# Design review: a minibinder for a cupin domain-containing protein

The binder covered two neighboring surfaces of its target, a cupin domain-containing protein from Bacteroidota. Its two helices lay against a largely hydrophobic patch near the target's C-terminus, while its tail reached into a pocket lined with aromatic residues and histidines.

Target sequence: MISKKIIYGCEGRGDAGIPYLTRYTLIQRKTWQLCLHVFHRSDHPDFHDHPWNFWTLVLWRGYIERLPGGKSRRIWPGMLLYRPATHAHWVQLHPIYDRNTQDRAKIGKRLGERTAVTLCLMGRRRRVWGFFTEGSWVTWYNYFIKKGCL

Starting binder: QEEMEELRKLIKLVKEFVNSNENDLEFELKSDDGIIRAKVKKKNGKIRIRVEDDNGETRILTGDLSKTSLEEFVAEAFSLFFGDGFAI

Here is the predicted structure of the unmutated complex.
């Protein structure tokens, strides 16, 4: 049975009440799951790792994968990617700019982000994941406690 | 967001238990993967949480009640079952 979960932002991150991700769990098993992800907004720009190894198939629009060391990769629709649980990144959606305004000060103004859709196959949970902030790794729960989200 | 709210409720439940005269707390949670069973004990100024799923996966944590942040302690104990929605 397909289930749906909407992930929202939180007040401590300045995005409370705004959908961040919609996850449709298409298949759920003890050691793996297949999900459809609808990204509504970019990740917060703190790099994070993952609790499982995963495959991602990009179905719609794609995104920019930001990587430690100032690196990035453009991820296009149709690409199939594998990432180990230790892979650190944040996902940046492609920006929407104001190209139609007659106001010269608003040319190139950022209006929003383009929704992306992926199909994600996740393995079993192998580790506790977290965020890389200010030169250290912090578990996801301590990160969210510090942000006032938990 | 529902995962965060569920975890907040668990933190509140354990805080209320710590402040009570009871020395044992047992409860079950229903998850998408089955039932999660939790046992919480306090004795001699210490708190112990045992969390177990239907597959026998178990997390056991012990903390000193005078030194431990209950928010962090409970979150760590249940970390195997929450938070994956933000790891993408």
């Amino acid at each position: 049975m397909i289930s749906k979960k909407i992930i929202y932002g939180c007040e401590g991150r300045g995005d409370a009440g705004i959908p961040y991700l919609t996850r449709y769990t298409l298949i759920q098993r003890k050691t793996w799951q297949l999900c459809l992800h609808v990204f509504h907004r970019s990740d917060h720009p703190d790099f994070h790792d993952h609790p499982w190894n995963f495959w991602t198939l990009v179905l719609w629009r794609g995104y920019i994968e930001r990587l430690p060391g100032g690196k990035s990769r453009r991820i296009w629709p149709g690409m199939l990617l594998y990432r180990p649980a230790t892979h650190a990144h944040w996902v940046q959606l492609h920006p929407i700019y104001d190209r139609n305004t007659q106001d010269r000060a608003k040319i190139g103004k950022r209006l929003g982000e383009r929704t992306a859709v992926t199909l994600c196959l996740m393995g079993r949970r192998r580790r506790v994941w977290g965020f890389f902030t200010e030169g250290s790794w912090v578990t996801w729960y301590n990160y969210f406690i510090k942000k006032g989200c938990l | 967001q529902e995962e965060m709210e569920e975890l907040r409720k668990l933190i509140k439940l354990v805080k209320e238990f710590v402040n009570s005269n009871e020395n044992d707390l047992e409860f079950e949670l229903k998850s998408d993967d089955g039932i999660i069973r939790a046992k919480v004990k306090k004795k001699n100024g210490k708190i112990r949480i045992r969390v177990e799923d239907d597959n026998g996966e178990t997390r056991i944590l012990t903390g000193d009640l005078s030194k431990t942040s209950l928010e962090e302690f409970v979150a760590e104990a249940f970390s195997l079952f929450f938070g994956d929605g933000f790891a993408i």

All structures and outcomes described here were computed, and none was measured in an experiment. Each variant was compared with the parent sequence, meaning the best design up to that point, and only favored changes were carried forward.

## Variant 1: E2D

Binder Glu2, in the N-terminal loop, had no steady contact with the target. The calculation favored the change, and it was kept. Asp2 grazed target Tyr8 as binder Gln1 left that ring, and binder Glu71 gained contact with target Ile145. These small shifts offered no clear explanation.

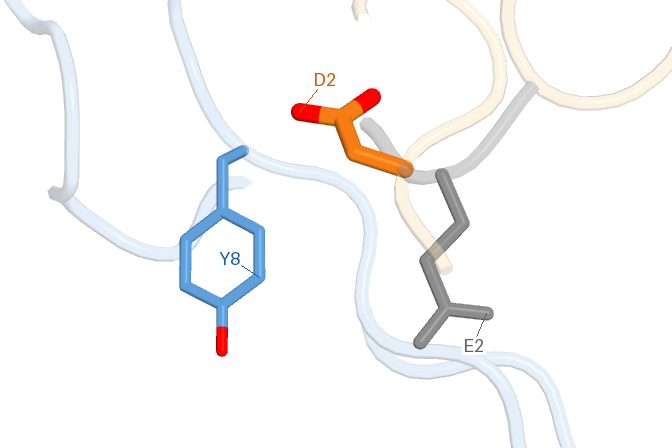
E2D near target Tyr8, with the old side chain in gray, the new one in orange and target residues in blue. Only one of the repeated predictions is pictured each time, with dashes for its possible hydrogen bonds; the description keeps to bonds found in a majority of the models.

## Variant 2: A87Y

In the binder's tail, Ala87 rested against target His50, Pro51 and Trp129. Tyrosine was disfavored. It hydrogen-bonded to target Arg13 and reached Tyr20, His48 and Phe144, among others, but binder Ile88 lost contact with target Leu21. The ring may have disturbed its neighbor's fit.

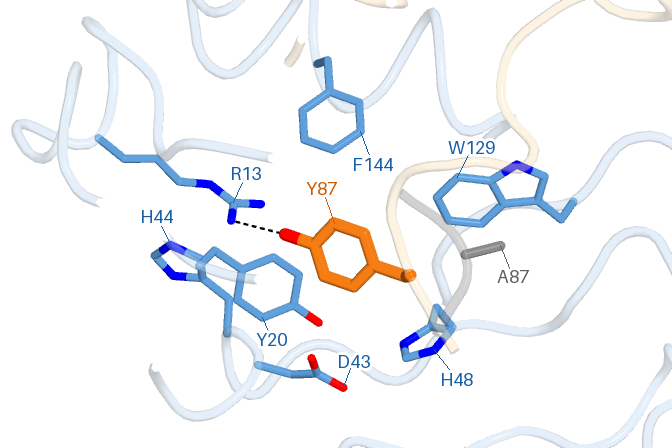
A87Y among target Arg13, Tyr20, His48, Trp129 and Phe144.

## Variant 3: A75K

Ala75, in the binder's second helix, lay against target Tyr141. The calculation strongly disfavored lysine and produced no reliable complex. A long, charged side chain probably could not fit where the helix approached the ring.

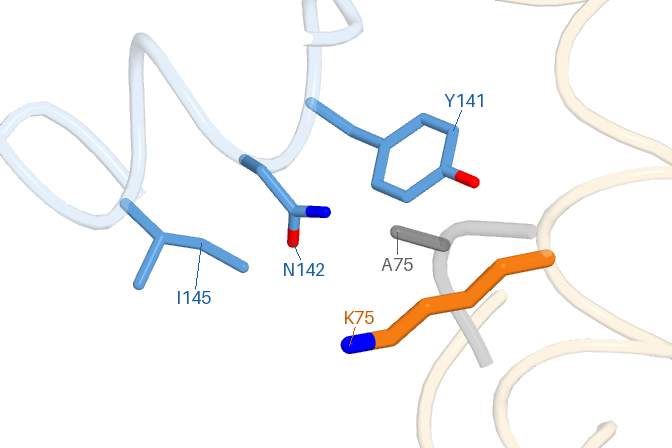
A75K beside target Tyr141, Asn142 and Ile145.

## Variant 4: L80P

Late in the same helix, binder Leu80 touched target Arg125 and hydrogen-bonded to it through the backbone. Proline was favored and entered the parent sequence. It only brushed Arg125 in this model, while binder Asp84 traded contact with target Pro51 for a backbone hydrogen bond to target Arg23. Proline may have helped steer the chain into the tail.

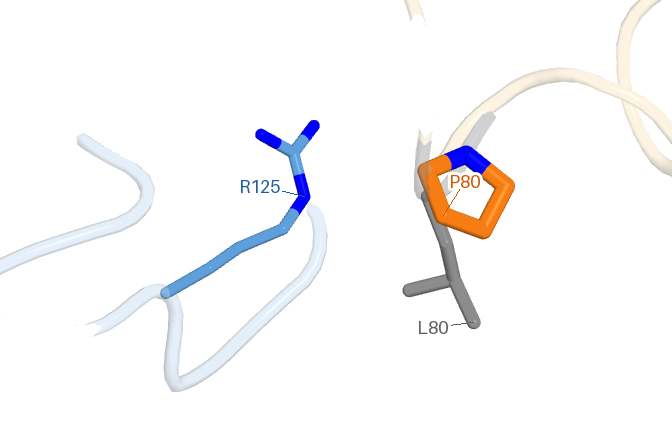
L80P next to target Arg125.

## Variant 5: A87Y

With Pro80 in place, binder Ala87 still touched target His50, Pro51 and Trp129. This time the calculation was indifferent to tyrosine, so alanine stayed. Tyr87 again bonded to target Arg13, and binder Ile88 again lost target Leu21. New hydrogen bonds from the tail to target Arg23, Gln33 and Arg125 may have offset this and a broken salt bridge between binder Asp32 and target Lys5.

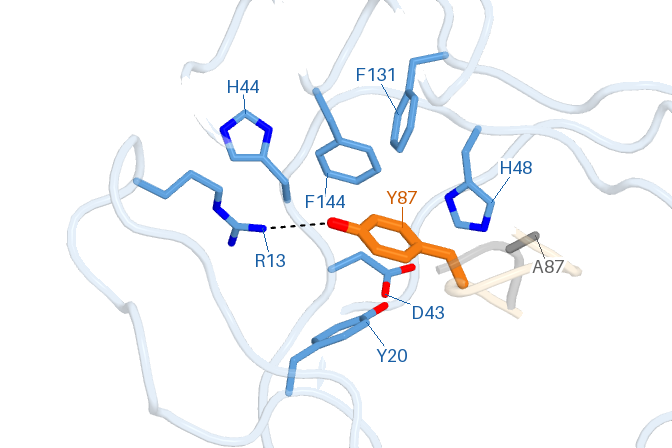
A87Y among target Arg13, Tyr20, His48, Phe131 and Phe144.

## Variant 6: D2N/F86Y

Binder Asp2 touched target Tyr8, and binder Phe86 sat among target Ile7, Tyr20, Trp129 and Phe144. The pair was favored, and both changes were adopted. Asn2 made no lasting contact, whereas Tyr86 kept the ring's neighbors and added a hydrogen bond to the backbone of target Tyr8. The new hydroxyl was a plausible cause, though neither change was tested alone.

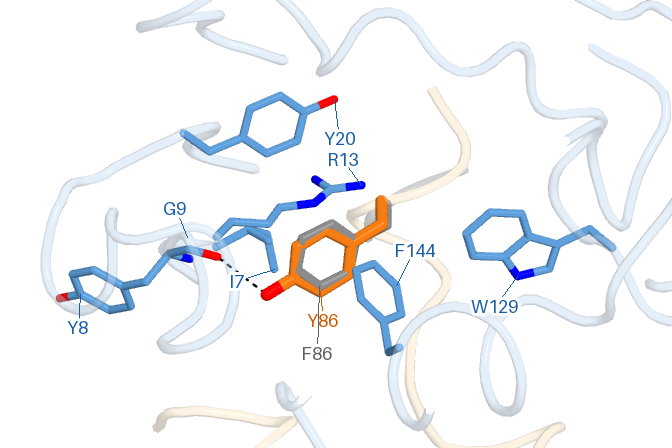
F86Y surrounded by target Ile7, Tyr8, Tyr20, Trp129 and Phe144.

## Variant 7: E72V

From the second helix, binder Glu72 contacted target Asn142 and Ile145. Valine was neither favored nor disfavored. It leaned on target Tyr141 instead, perhaps exchanging one modest contact for another.

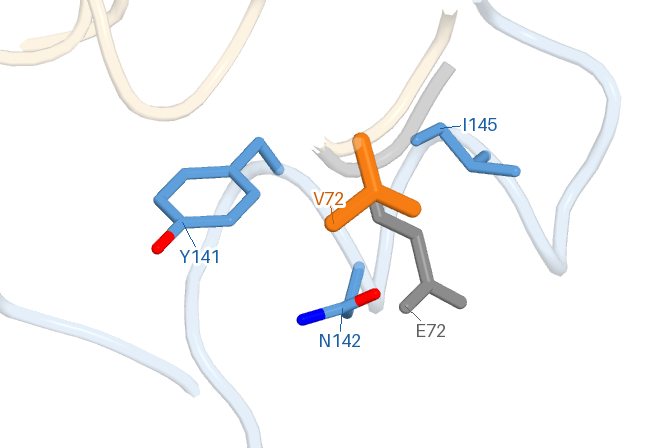
E72V near target Tyr141, Asn142 and Ile145.

## Variant 8: E71Q

Binder Glu71 made only glancing contact with target Ile145. The change was neutral in the calculation. Gln71 settled against Ile145 and hydrogen-bonded to the backbone of target Leu150, contacts that were apparently insufficient to improve the design.

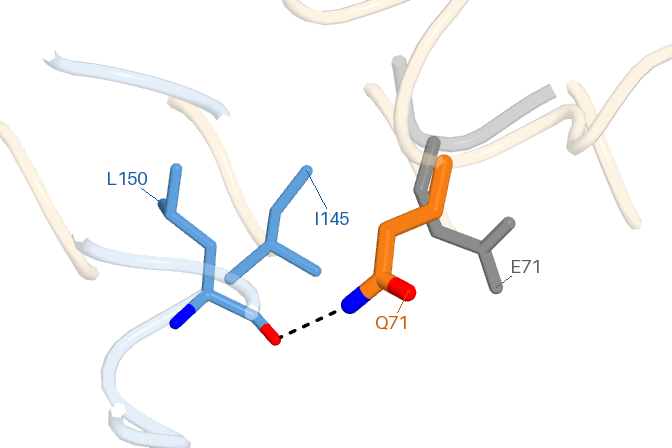
E71Q beside target Ile145 and Leu150.

## Variant 9: L7Y/R8S/D84V

In the first helix, binder Leu7 touched target Trp140 and Leu150, and binder Arg8 hydrogen-bonded to the backbone of target Cys149. The tail's Asp84 formed a salt bridge with target Arg125. Together the changes were strongly disfavored, and the binder could not be placed with confidence. Altering helix and tail together may have removed too much support, but no single change could be blamed.

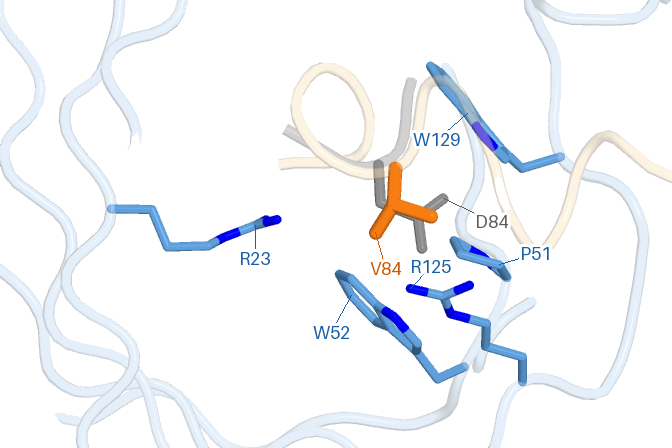
D84V near target Arg23, Pro51, Trp52 and Arg125.

## Variant 10: R8Y

Binder Arg8 donated a hydrogen bond to the backbone of target Cys149. The calculation disfavored tyrosine here. The ring lay against target Leu150 without that bond, suggesting that nonpolar contact was a poor substitute for arginine's flexible donor group.

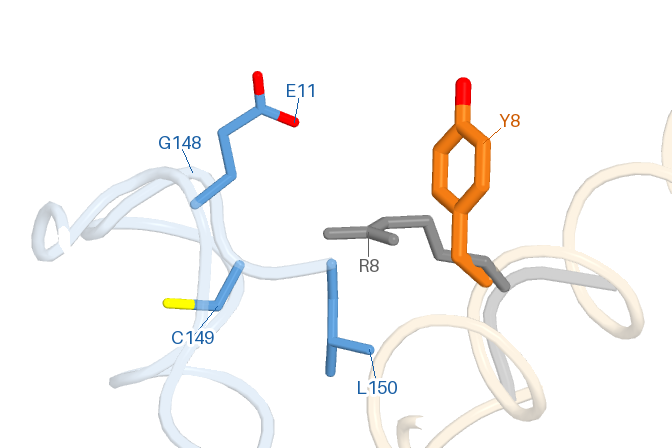
R8Y beside target Glu11, Gly148, Cys149 and Leu150.

## Variant 11: E3D/G85L

Binder Glu3 formed a salt bridge with target Lys5, while binder Gly85 skimmed target Ile7, Tyr20, Leu21 and Arg23. This pair was disfavored. Asp3 preserved the bridge, and Leu85 just reached target Trp129. The tail gained backbone hydrogen bonds to target Trp129 and His50, but binder Pro80 lost target Arg125. Replacing the flexible glycine may have rearranged the tail, although its effect was not isolated.

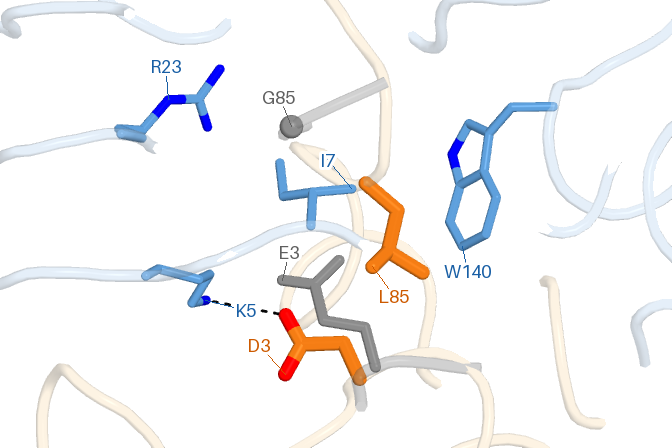
E3D/G85L with target Lys5, Ile7, Arg23 and Trp140.

## Variant 12: P80I

In the current parent sequence, Pro80 lay against target Arg125 and made a backbone hydrogen bond to it. Isoleucine was disfavored by the calculation. Both interactions survived, so the contacts did not explain the result. A beta-branched residue may have suited the helix end poorly.

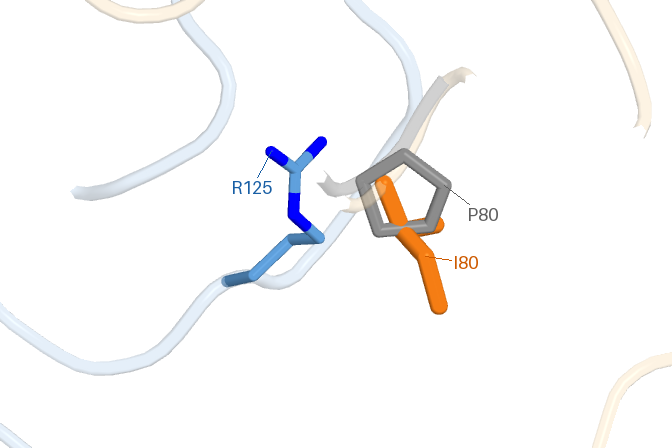
P80I next to target Arg125.

## Variant 13: I88L

The binder's last residue, Ile88, nestled against target Leu21, His37 and Phe39, with backbone hydrogen bonds to target His48 and His89. The calculation showed no preference between the isomers. Leucine retained these interactions and also touched target Trp52, suggesting that the pocket accepted either shape.

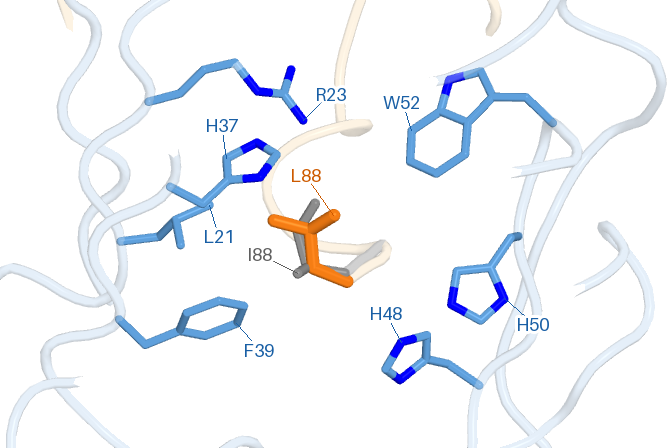
I88L among target Leu21, His37, Phe39, His48 and Trp52.

## Variant 14: E72W/D84N/A87S

Binder Glu72 touched target Asn142 and Ile145, while the tail's Asp84 and Ala87 met target Arg125 and Trp129, respectively. The combination was heavily disfavored, leaving no dependable complex to inspect. Loss of the Asp84 salt bridge, added bulk at position 72 or added polarity at position 87 could each have contributed.

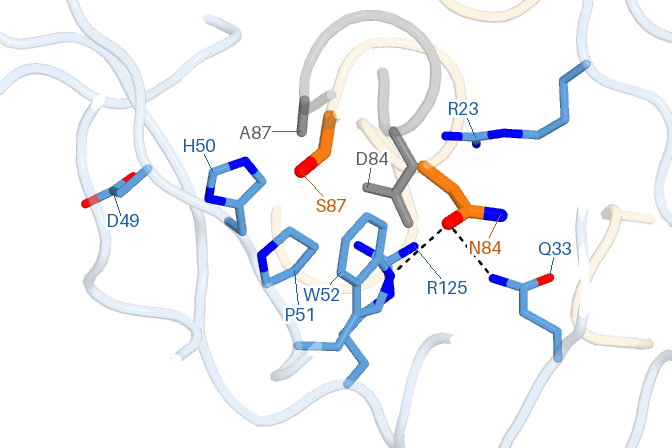
D84N/A87S near target Arg23, His50, Pro51, Trp52 and Arg125.

## Variant 15: P80K

Binder Pro80 engaged target Arg125 through packing and a backbone hydrogen bond. Lysine came out about even, and proline stayed. Lys80 made the same contacts. Since leucine and isoleucine both fared worse than proline, the position seemed to tolerate a flexible, charged side chain better than a branched hydrophobic one.

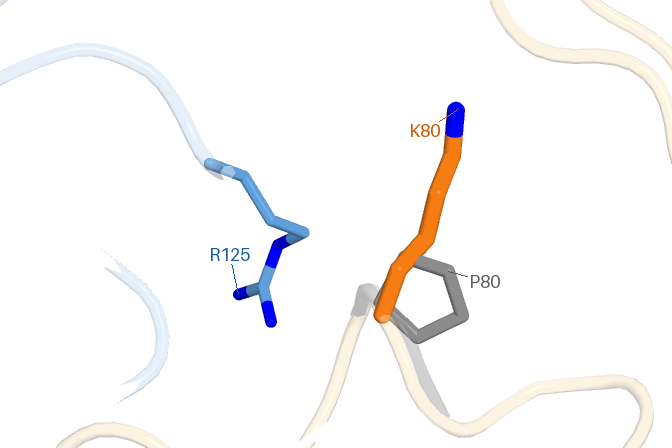
P80K next to target Arg125.

## Variant 16: D84A

Binder Asp84 paired its carboxylate with target Arg125. The calculation disfavored alanine. Ala84 made a backbone hydrogen bond to target Arg23, which probably did not compensate for the missing charge beside these arginines. That reading also fitted the two disfavored combinations that had removed Asp84.

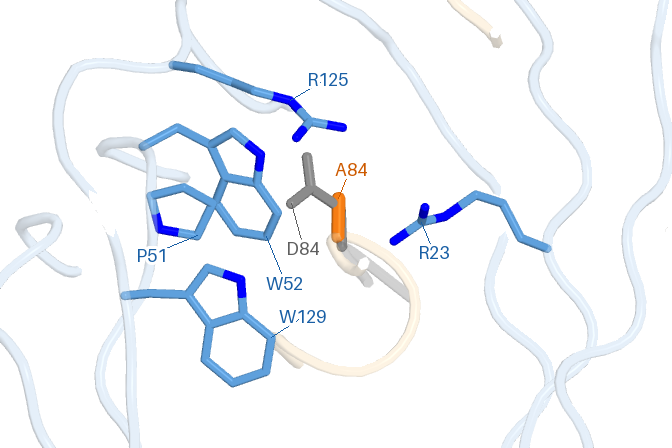
D84A near target Arg23, Trp52 and Arg125.

## Variant 17: E72Y/E76W/Y86D

Binder Glu72 touched target Asn142 and Ile145, binder Glu76 lay on target Tyr141, and binder Tyr86 occupied its largely aromatic site, bonded to target Tyr8. The variant was strongly disfavored. The binder shifted, and its Ser79 and Phe82 lost target Trp140. Tyr72 kept the old contacts, Trp76 scarcely reached Tyr141, and Asp86 formed a salt bridge with target Lys5 but left the aromatic residues. Losing the Tyr86 ring was a likely, though unproven, contributor.

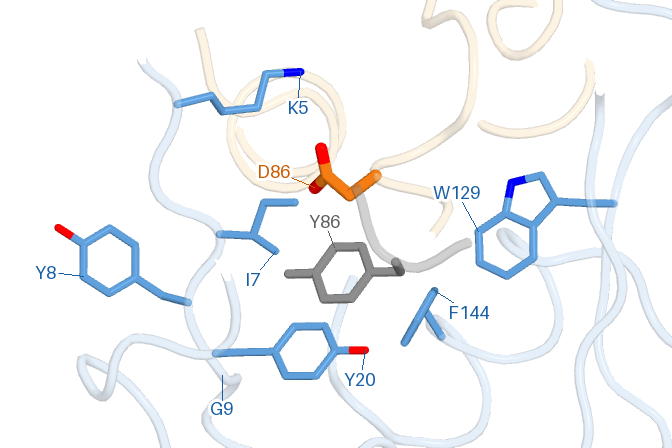
Y86D with target Lys5, Ile7, Tyr8, Tyr20, Trp129 and Phe144.

## Variant 18: F82M

Just beyond the second helix, binder Phe82 rested on target Trp140. Methionine was disfavored. It made only faint contact with the indole, and binder Pro80 lost its packing against target Arg125, although binder Ala87 regained target Pro51. A rigid aromatic ring probably covered tryptophan better than a flexible thioether.

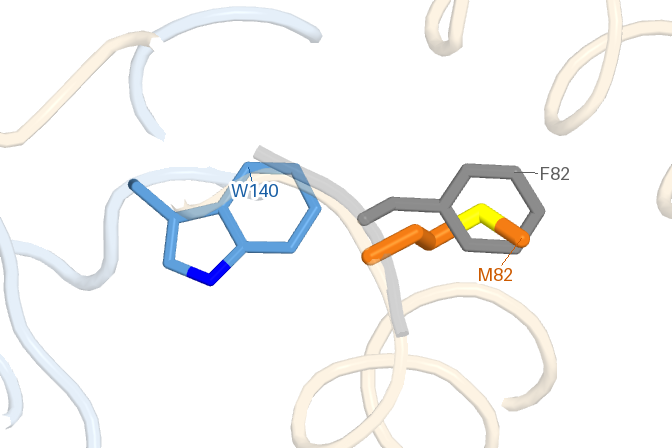
F82M beside target Trp140.

## Variant 19: N2D/E71K/E76K

Binder Asn2 had no steady partner, while binder Glu71 grazed target Ile145 and binder Glu76 lay on target Tyr141. The calculation favored this set, which was retained. Asp2 returned to target Tyr8, and Lys76 stayed on Tyr141. Lys71 contacted target Ile145 and Leu150 and hydrogen-bonded to the latter's backbone. Binder Glu72 also gained a hydrogen bond to target Asn142, and binder Asp84 reached target Trp52. Positive charge may have suited the target's C-terminus, but Gln71 had made similar contacts without benefit, and no one change could be credited.

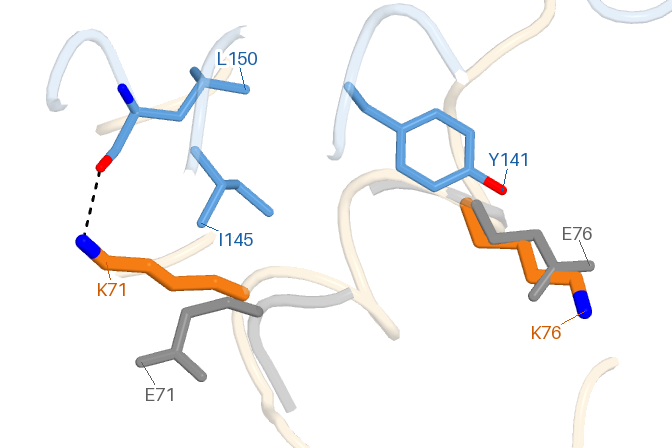
E71K/E76K near target Tyr141, Ile145 and Leu150.

## The resulting design

Variant 19 was the best overall. It carried E2D/E71K/E76K/L80P/F86Y, was strongly favored over the starting binder and had a confidently predicted interface.

Final binder: QDEMEELRKLIKLVKEFVNSNENDLEFELKSDDGIIRAKVKKKNGKIRIRVEDDNGETRILTGDLSKTSLKEFVAKAFSPFFGDGYAI

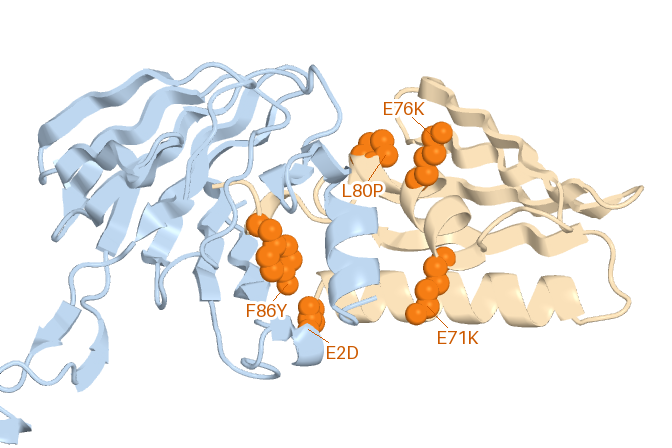
The final complex, with the target in pale blue, the binder in pale orange and side chains that differ from the start as orange spheres.

## What this target wants from a binder

In the binder's tail, the predictions favored aromatic Phe82 against target Trp140, acidic Asp84 beside target Arg125, and Tyr86 among the target's rings with its hydroxyl on the backbone of target Tyr8. Either isoleucine or leucine served at position 88, against target Leu21, His37 and Phe39.

Along the binder's helices, they favored a long hydrogen-bond donor, Arg8, facing target Cys149, a small Ala75 against target Tyr141, and proline or lysine at position 80. Binder Met4 and Leu7 supplied hydrophobic contact with target Leu150, though neither was tested alone. Lysines at binder positions 71 and 76 were favored as a set with Asp2, and position 72 tolerated valine.

The predictions argued against a long, charged residue at binder position 75, branched hydrophobic residues at 80, and removing the charge at 84 or the ring at 82. Combinations that replaced Gly85 or removed the ring at 86 were also disfavored, and tyrosine at 87 added contacts without improving the design.